# Nanobody recognition of a Corynebacterium N-acetyltransferase

The target is an N-acetyltransferase from Corynebacterium.

Target sequence: MCAMSTQVQHQPDNSRFVIMVDGQEAGLALYQESQGVRDFHHTEIYPQFQGQGLSSPLIKAALEDTKNVGLKIKPTCSAVEHFLRKEANAQFRALIAD

Starting nanobody, numbered sequentially along the chain: QVQLQESGGGLVQAGGSLRLSCTASGRTFSTYSMGWFRQAPGKEREFVATVSAVGGNTDYADSVKGRFTISRDNAKNTVYLQMNSLKPEDTAVYYCAASIYKRARSESKYDYWGQGTQVTVSS

A model of the two together, with the target as the first chain:
């Protein structure tokens, strides 16, 4: 079985993370950054890519980048909130701003 | 998913003290903020106290400030509510709850709840 190639790109000039599948844009996570906090307010997987589990790697990469640059998050989007409720992702809960 | 079990409720005279405990299942207890809520008969459930996952920061409802102390022991997966100077108006079912949010006062931010323990304060 051939593995599909996925990559998450940070596009900071547009305040977003984009997940690419075999070089094709498959979805995005939008944020607004203010005073050390990235407010992730919109997450979308495009219809033709839905049902492939792509939101998890997209959100994981976005939160890993945010941690690495020393910022906090606000999980305004329900997809990000759901991601943080999973036990496997508990390590990212410390990023949640007050 | 975390499961919560309260204990330590009972009958106590006004002015007395009681310590509630809440044990949590799982290996991610230290990542949750823990809270206590209470519900008196015929009233809506109200916030009592919370302790954050990191730093142990606490917050209290005005009605209990100075009398109640929330604390946690991450090694025992346990959160406590020490209740001193109890008043008849403290009579309620007390609920332990867990949240991924820091210092949440709203019950809508708490995803996991215990079954509750009855505290009755006689005059």
């Amino acid at each position: 079985m051939c593995a599909m190639s996925t990559q998450v790109q940070h596009q900071p000039d547009n305040s977003r993370f984009v997940i690419m599948v075999d070089g094709q844009e498959a979805g995005l996570a939008l944020y607004q950054e203010s005073q050390g906090v990235r407010d992730f307010h919109h997450t979308e997987i495009y219809p033709q890519f839905q049902g492939q589990g792509l939101s998890s790697p997209l959100i994981k990469a976005a939160l890993e980048d945010t941690k690495n640059v020393g910022l906090k998050i606000k999980p305004t989007c329900s997809a990000v909130e759901h991601f943080l409720r999973k036990e496997a992702n508990a390590q990212f809960r410390a990023l949640i701003a007050d | 998913q975390v499961q919560l079990q309260e204990s330590g409720g009972g009958l106590v005279q006004a002015g007395g003290s009681l310590r509630l405990s809440c044990t949590a299942s799982g290996r991610t207890f230290s990542t949750y903020s823990m809270g206590w809520f209470r519900q008196a008969p015929g009233k809506e459930r109200e916030f009592v106290a919370t302790v954050s996952a990191v730093g142990g920061n606490t917050d209290y409802a005005d009605s209990v400030k100075g009398r109640f102390t929330i604390s946690r022991d991450n090694a025992k997966n346990t959160v406590y509510l020490q209740m001193n100077s109890l008043k008849p108006e403290d009579t309620a079912v007390y609920y332990c709850a867990a949240s991924i949010y820091k210092r949440a006062r709203s019950e809508s931010k708490y995803d996991y709840w215990g079954q509750g323990t009855q505290v009755t304060v006689s005059s």

All structures here are models, and the binding outcomes drawn from them are computed rather than measured.

## CDR1 and CDR3 along the target helices

In silico, Y32S/D111T should sharply lower affinity for the target. In the starting design, the first baseline, Y32 of CDR1 hydrogen-bonds to target E87 and R93 and rests against R93, while D111 of CDR3 forms a salt bridge with target R85. The mutant gives up both a ring and a charge, and it cannot be placed reliably on the target, so neither change can be singled out.

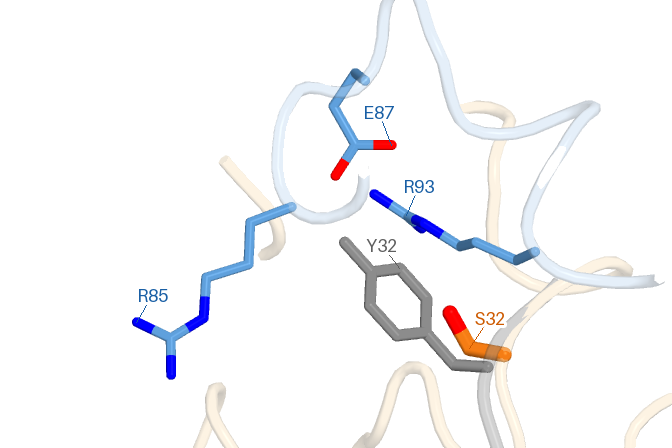
Y32S near target R85, E87 and R93, with the old side chain gray, the new one orange and target residues blue. Dashes in these pictures mark polar contacts in a single prediction; some don't hold up in repeat predictions, and the text doesn't count them.

Following T31R/I100V, the nanobody is predicted to bind much more weakly. Baseline T31 touches target A90 and hydrogen-bonds to R93, and I100 lies against target R93 and I96. An arginine at 31 might repel that same R93, and valine shortens the hydrophobic contact, but this mutant also lacks a dependable binding geometry in which to check either idea.

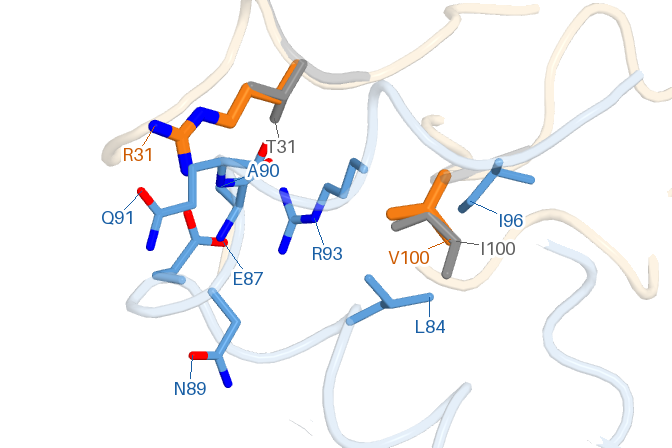
T31R/I100V laid onto the baseline pose, among target L84, E87, N89, A90, Q91, R93 and I96.

Incorporating R27I/Y32W is expected to boost affinity greatly. Binder R27 has no stable contact, and I27 only grazes target E87. W32 loses the tyrosine's hydrogen bond to target R93 but still lies against it and bonds to E87. Nearby, binder T28 trades packing on target E87 and A90 for a backbone hydrogen bond to E87. The broad indole may suit the arginine better, though the two changes share the credit. This mutant becomes the baseline.

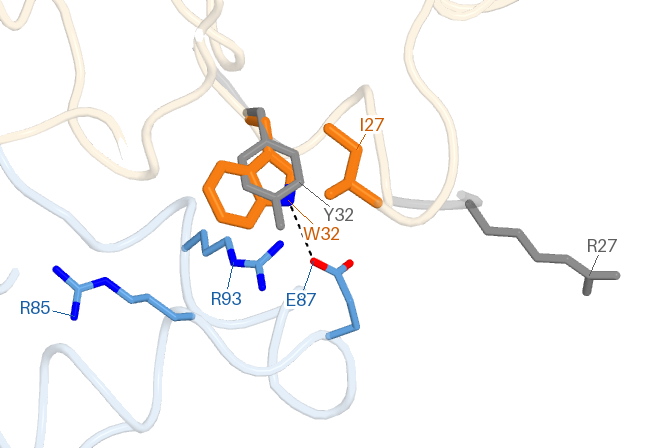
R27I/Y32W with target R85, E87 and R93.

T28R/R103H seems, in the model, to diminish affinity severely. Like the threonine, R28 bonds to target E87 through its own backbone; it also reaches the backbone of E87 and packs against E87 and A90, yet forms no salt bridge. In CDR3, R103 pairs with target D98, which the shorter, mostly neutral histidine scarcely reaches. Losing that ion pair is a plausible cost, although T28R may contribute.

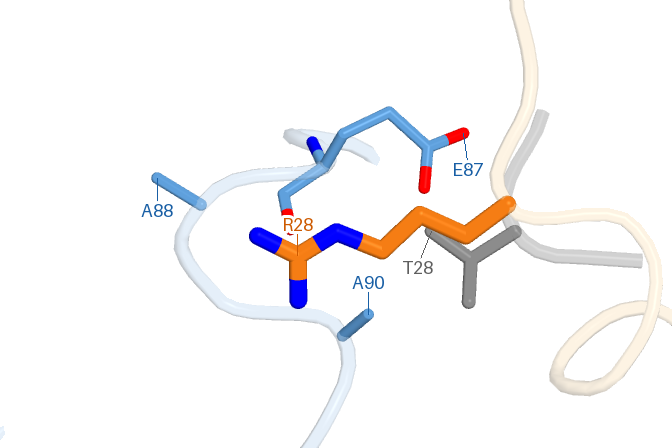
T28R beside target E87, A88 and A90.

## Position 101 and the surface around target P75

For Y101S, computed affinity is far lower than the baseline's. Binder Y101 spans target P75, E81 and I96 and hydrogen-bonds to E81, whereas serine makes no lasting contact. Binder I27 now packs against target E87, and K102 no longer sits near the like-charged target K72, but neither shift compensates. A hydroxyl evidently offers little without a ring to carry it to the surface.

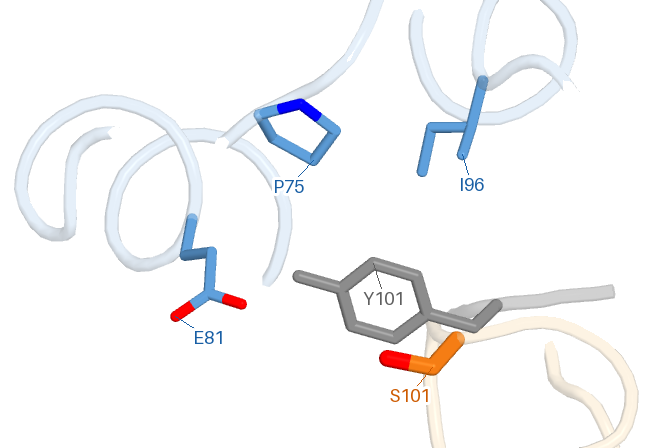
Y101S facing target P75, E81 and I96.

Y101R should likewise lower affinity steeply in silico. Arginine is long enough to touch target P75 and replaces the hydrogen bond to E81 with a salt bridge, but the tyrosine's packing against E81 and I96 is lost. The site appears to value a broad, flat side chain above a complementary charge.

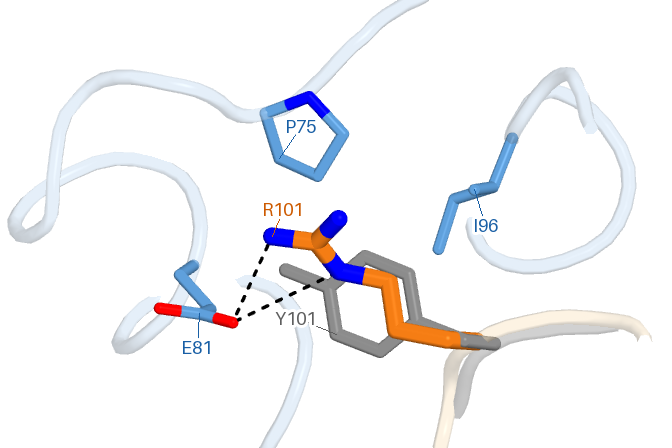
Y101R facing target P75, E81 and I96.

## The surface from target E87 to D98

With W32F/K102L, the nanobody is predicted to bind much more weakly. F32 still lies against target R93 but lacks the indole NH that bonds to E87. Baseline K102 hydrogen-bonds to the backbone of target I96, albeit close to the positive K72; leucine sheds both the bond and the charge, and only brushes target I96 and D98. Two polar contacts thus disappear with little in return.

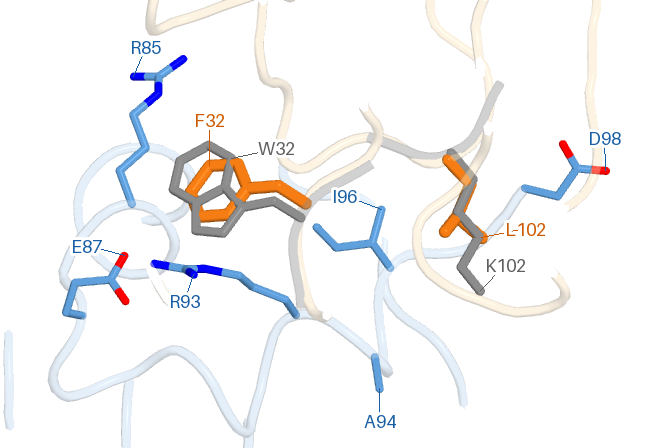
W32F/K102L with target R85, E87, R93, A94, I96 and D98.

Introducing T31D/V54K is expected to reduce affinity. D31 touches target A90 and bonds to R93 through its backbone, but it places a negative charge near target E87. Binder T28 loses both hydrogen bonds to that glutamate, and K102 loses its bond to target I96, while W32 and I100 gain packing against target E87 and L84, respectively. Neither valine nor lysine at 54, in CDR2, holds a contact here, so repulsion from the aspartate is the likelier, though unproven, cause.

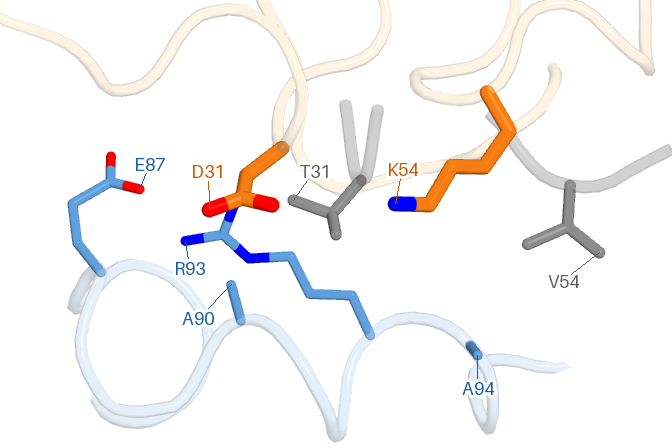
T31D/V54K with target E87, A90, R93 and A94.

Y101N appears to diminish modelled affinity drastically. Asparagine can form hydrogen bonds, but it hardly reaches target E81 and leaves P75 and I96 without the tyrosine's cover. New packing of binder I100 against target L84 and the separation of binder K102 from target K72 do not make up the difference. As with serine and arginine, the missing ring is the probable reason.

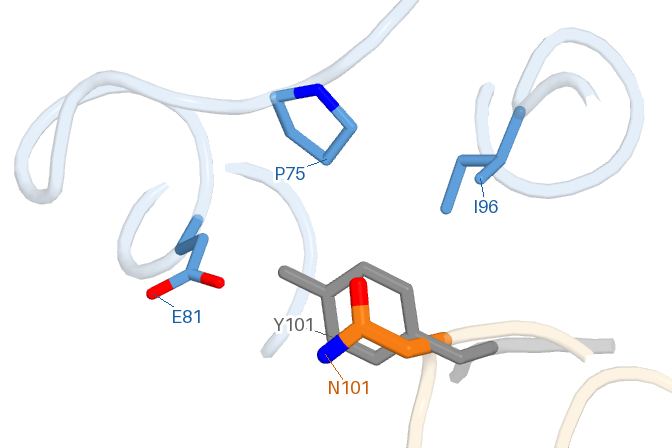
Y101N facing target P75, E81 and I96.

For W32F/K102P, predicted affinity is higher than the baseline's. F32 again keeps the packing on target R93 and forfeits the bond to E87. Proline gives up the lysine's bond to the target backbone and its charge near K72, but settles against target I96 and D98. This mutant differs from W32F/K102L only at 102, so removing the charge is not sufficient; the compact ring probably fits better and may also stiffen CDR3. Both changes enter the baseline.

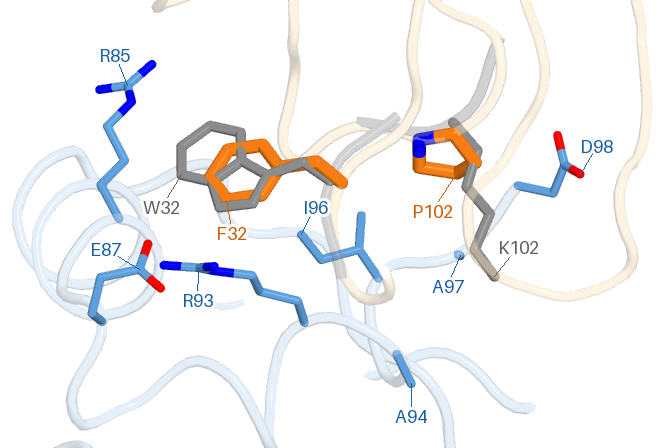
W32F/K102P with target R85, E87, R93, A94, I96, A97 and D98.

In silico, the reversion F32W should raise affinity. Either ring rests against target R93, but tryptophan restores the hydrogen bond to E87, which seems to outweigh the loss of packing between binder T31 and target R93. The comparison isolates the advantage of tryptophan over phenylalanine and implies that proline produced the preceding gain. The new baseline carries I27, W32 and P102.

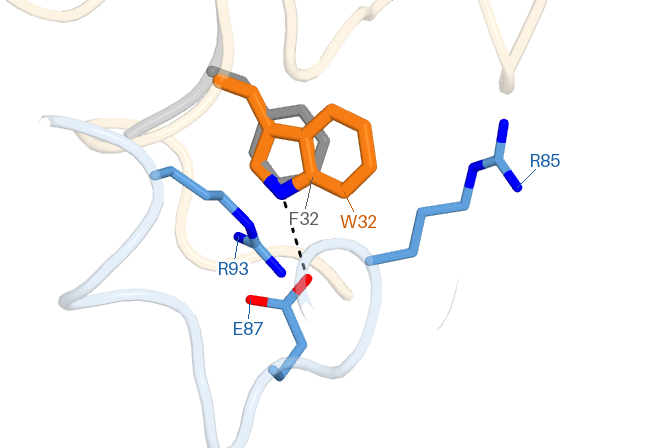
F32W with target R85, E87 and R93.

Following R103Y, the nanobody is predicted to bind more weakly. Tyrosine packs against target D98 but cannot reproduce the arginine's salt bridge, and the neighbouring binder P102 loses its own contact with D98. Together with the earlier histidine mutant, this suggests that the acidic end of the target chain prefers a positive partner to a ring.

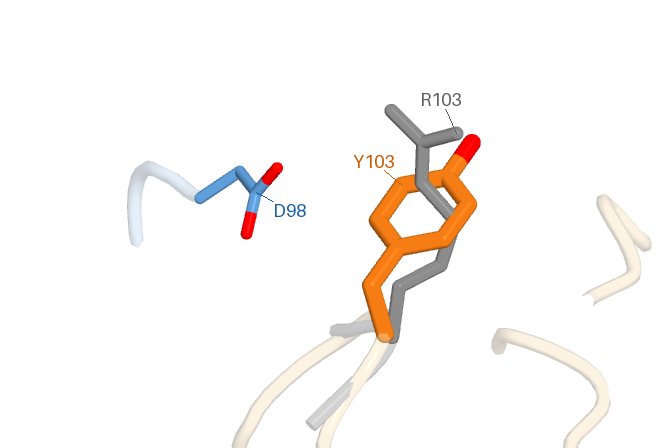
R103Y beside target D98.

## Side-chain size at positions 32 and 100

Incorporating W32S is expected to reduce affinity. Serine makes only glancing contact with target R93 and loses the hydrogen bond to E87, while binder T28 regains packing against target A90. Position 32 seems to need both a flat face for the arginine and a donor that reaches the glutamate: phenylalanine supplies the first alone, and serine neither.

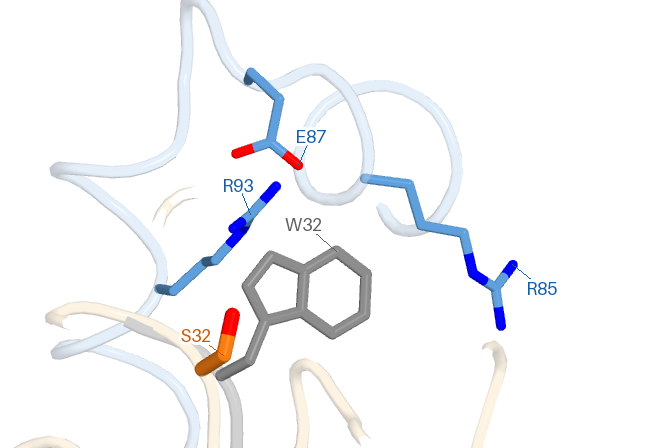
W32S with target R85, E87 and R93.

I100V seems to diminish affinity in the model. In the current baseline, I100 packs against target R85, R93 and I96; valine keeps the last two but falls short of R85. Arginine has a nonpolar stem beneath its charged tip, and the single extra carbon of isoleucine probably helps to cover it.

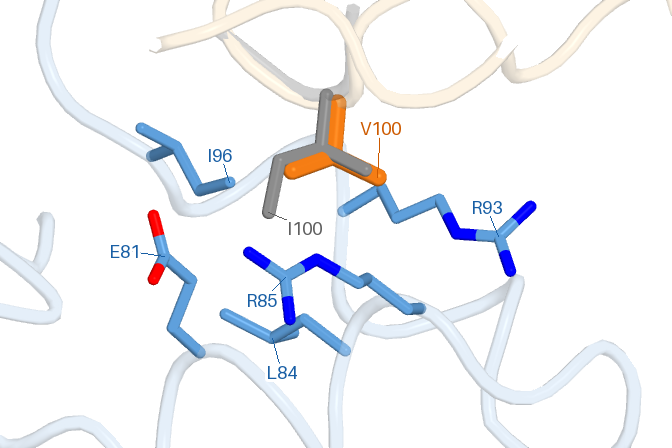
I100V among target E81, L84, R85, R93 and I96.

For G26S/I100F, computed affinity is far lower than the baseline's. Binder G26 grazes target E87, and serine makes no persistent contact. F100 retains the isoleucine's partners and adds target E81 and L84, but binder Y101 loses its packing against target I96. The larger ring may crowd the tyrosine, so a wider footprint need not mean a better fit. Replacing the glycine could also contribute.

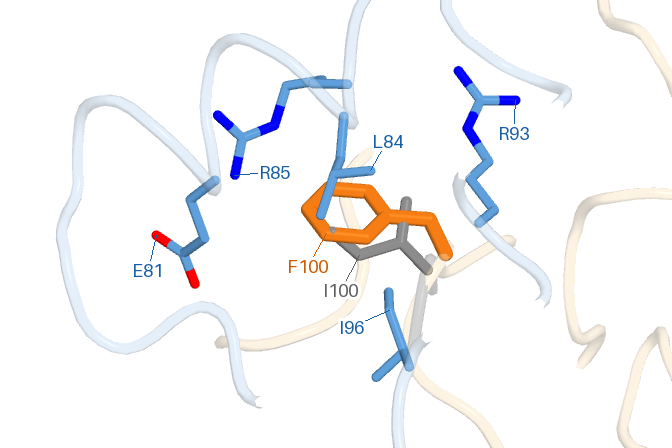
I100F among target E81, L84, R85, R93 and I96.

## The margins of the interface

In silico, G26Q/N57Y should lower affinity. Glutamine at 26, like glycine, only skims target E87. In CDR2, the faint contact of N57 with target D98 disappears with tyrosine, and V54 loses the packing it has in this baseline against target A94, although binder R103 gains packing against D98. These small shifts do not clearly explain the outcome.

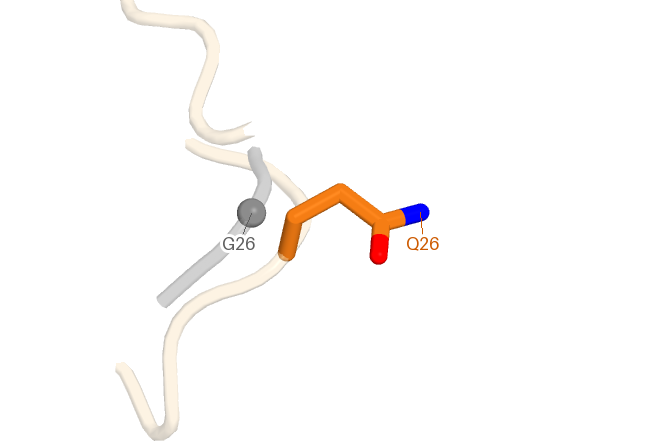
G26Q, with no target residue close enough to be drawn.

With G26V/P102N, the nanobody is predicted to bind more weakly. V26 stays as marginal to target E87 as the glycine. N102 exchanges the proline's packing against target I96 and D98 for a hydrogen bond to D98, and binder R103 loses its salt bridge to that aspartate. The asparagine may be displacing a more useful partner, though the effect of G26V cannot be separated.

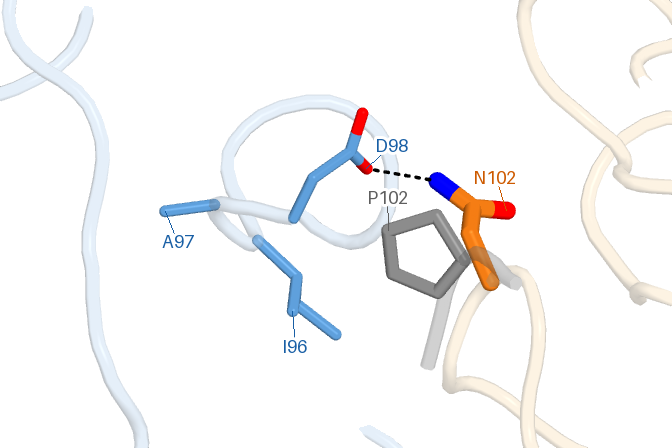
P102N beside target I96, A97 and D98.

## The assembled interface

The best design overall is the baseline reached with F32W, which differs from the start by R27I/Y32W/K102P. Its predicted affinity is far higher than that of the starting nanobody, and its interface is modelled with confidence.

Final sequence: QVQLQESGGGLVQAGGSLRLSCTASGITFSTWSMGWFRQAPGKEREFVATVSAVGGNTDYADSVKGRFTISRDNAKNTVYLQMNSLKPEDTAVYYCAASIYPRARSESKYDYWGQGTQVTVSS

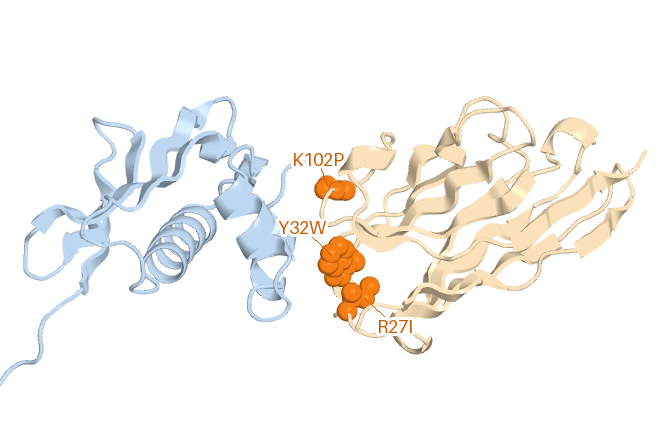
The whole final complex, with the target pale blue, the binder pale orange and the side chains that differ from the start as orange spheres.

The predictions favor a CDR1 that engages target E87 and R93 together. Tryptophan at 32 does this better than phenylalanine or serine, supported by small polar threonines at 28 and 31 that hydrogen-bond to the same two target residues. Isoleucine at 27 is carried along without evidence of a benefit of its own.

In CDR3, they favor a medium-sized hydrophobic isoleucine at 100 against target R85, R93 and I96, tyrosine at 101 across target P75, E81 and I96, and a compact proline at 102 against target I96 and D98. Salt bridges flank this core, from binder R103 to target D98 and from binder D111 to target R85, although D111 is never tested alone. CDR2 adds only the packing of V54 against target A94.

The models argue most clearly against removing the ring at 101 or 32, shortening the side chain at 100, and neutralizing 103. More tentatively, because these changes come in pairs, they disfavor a bulky ring at 100, a charge at 31, arginine at 28, leucine or asparagine at 102, and replacement of the glycine at 26.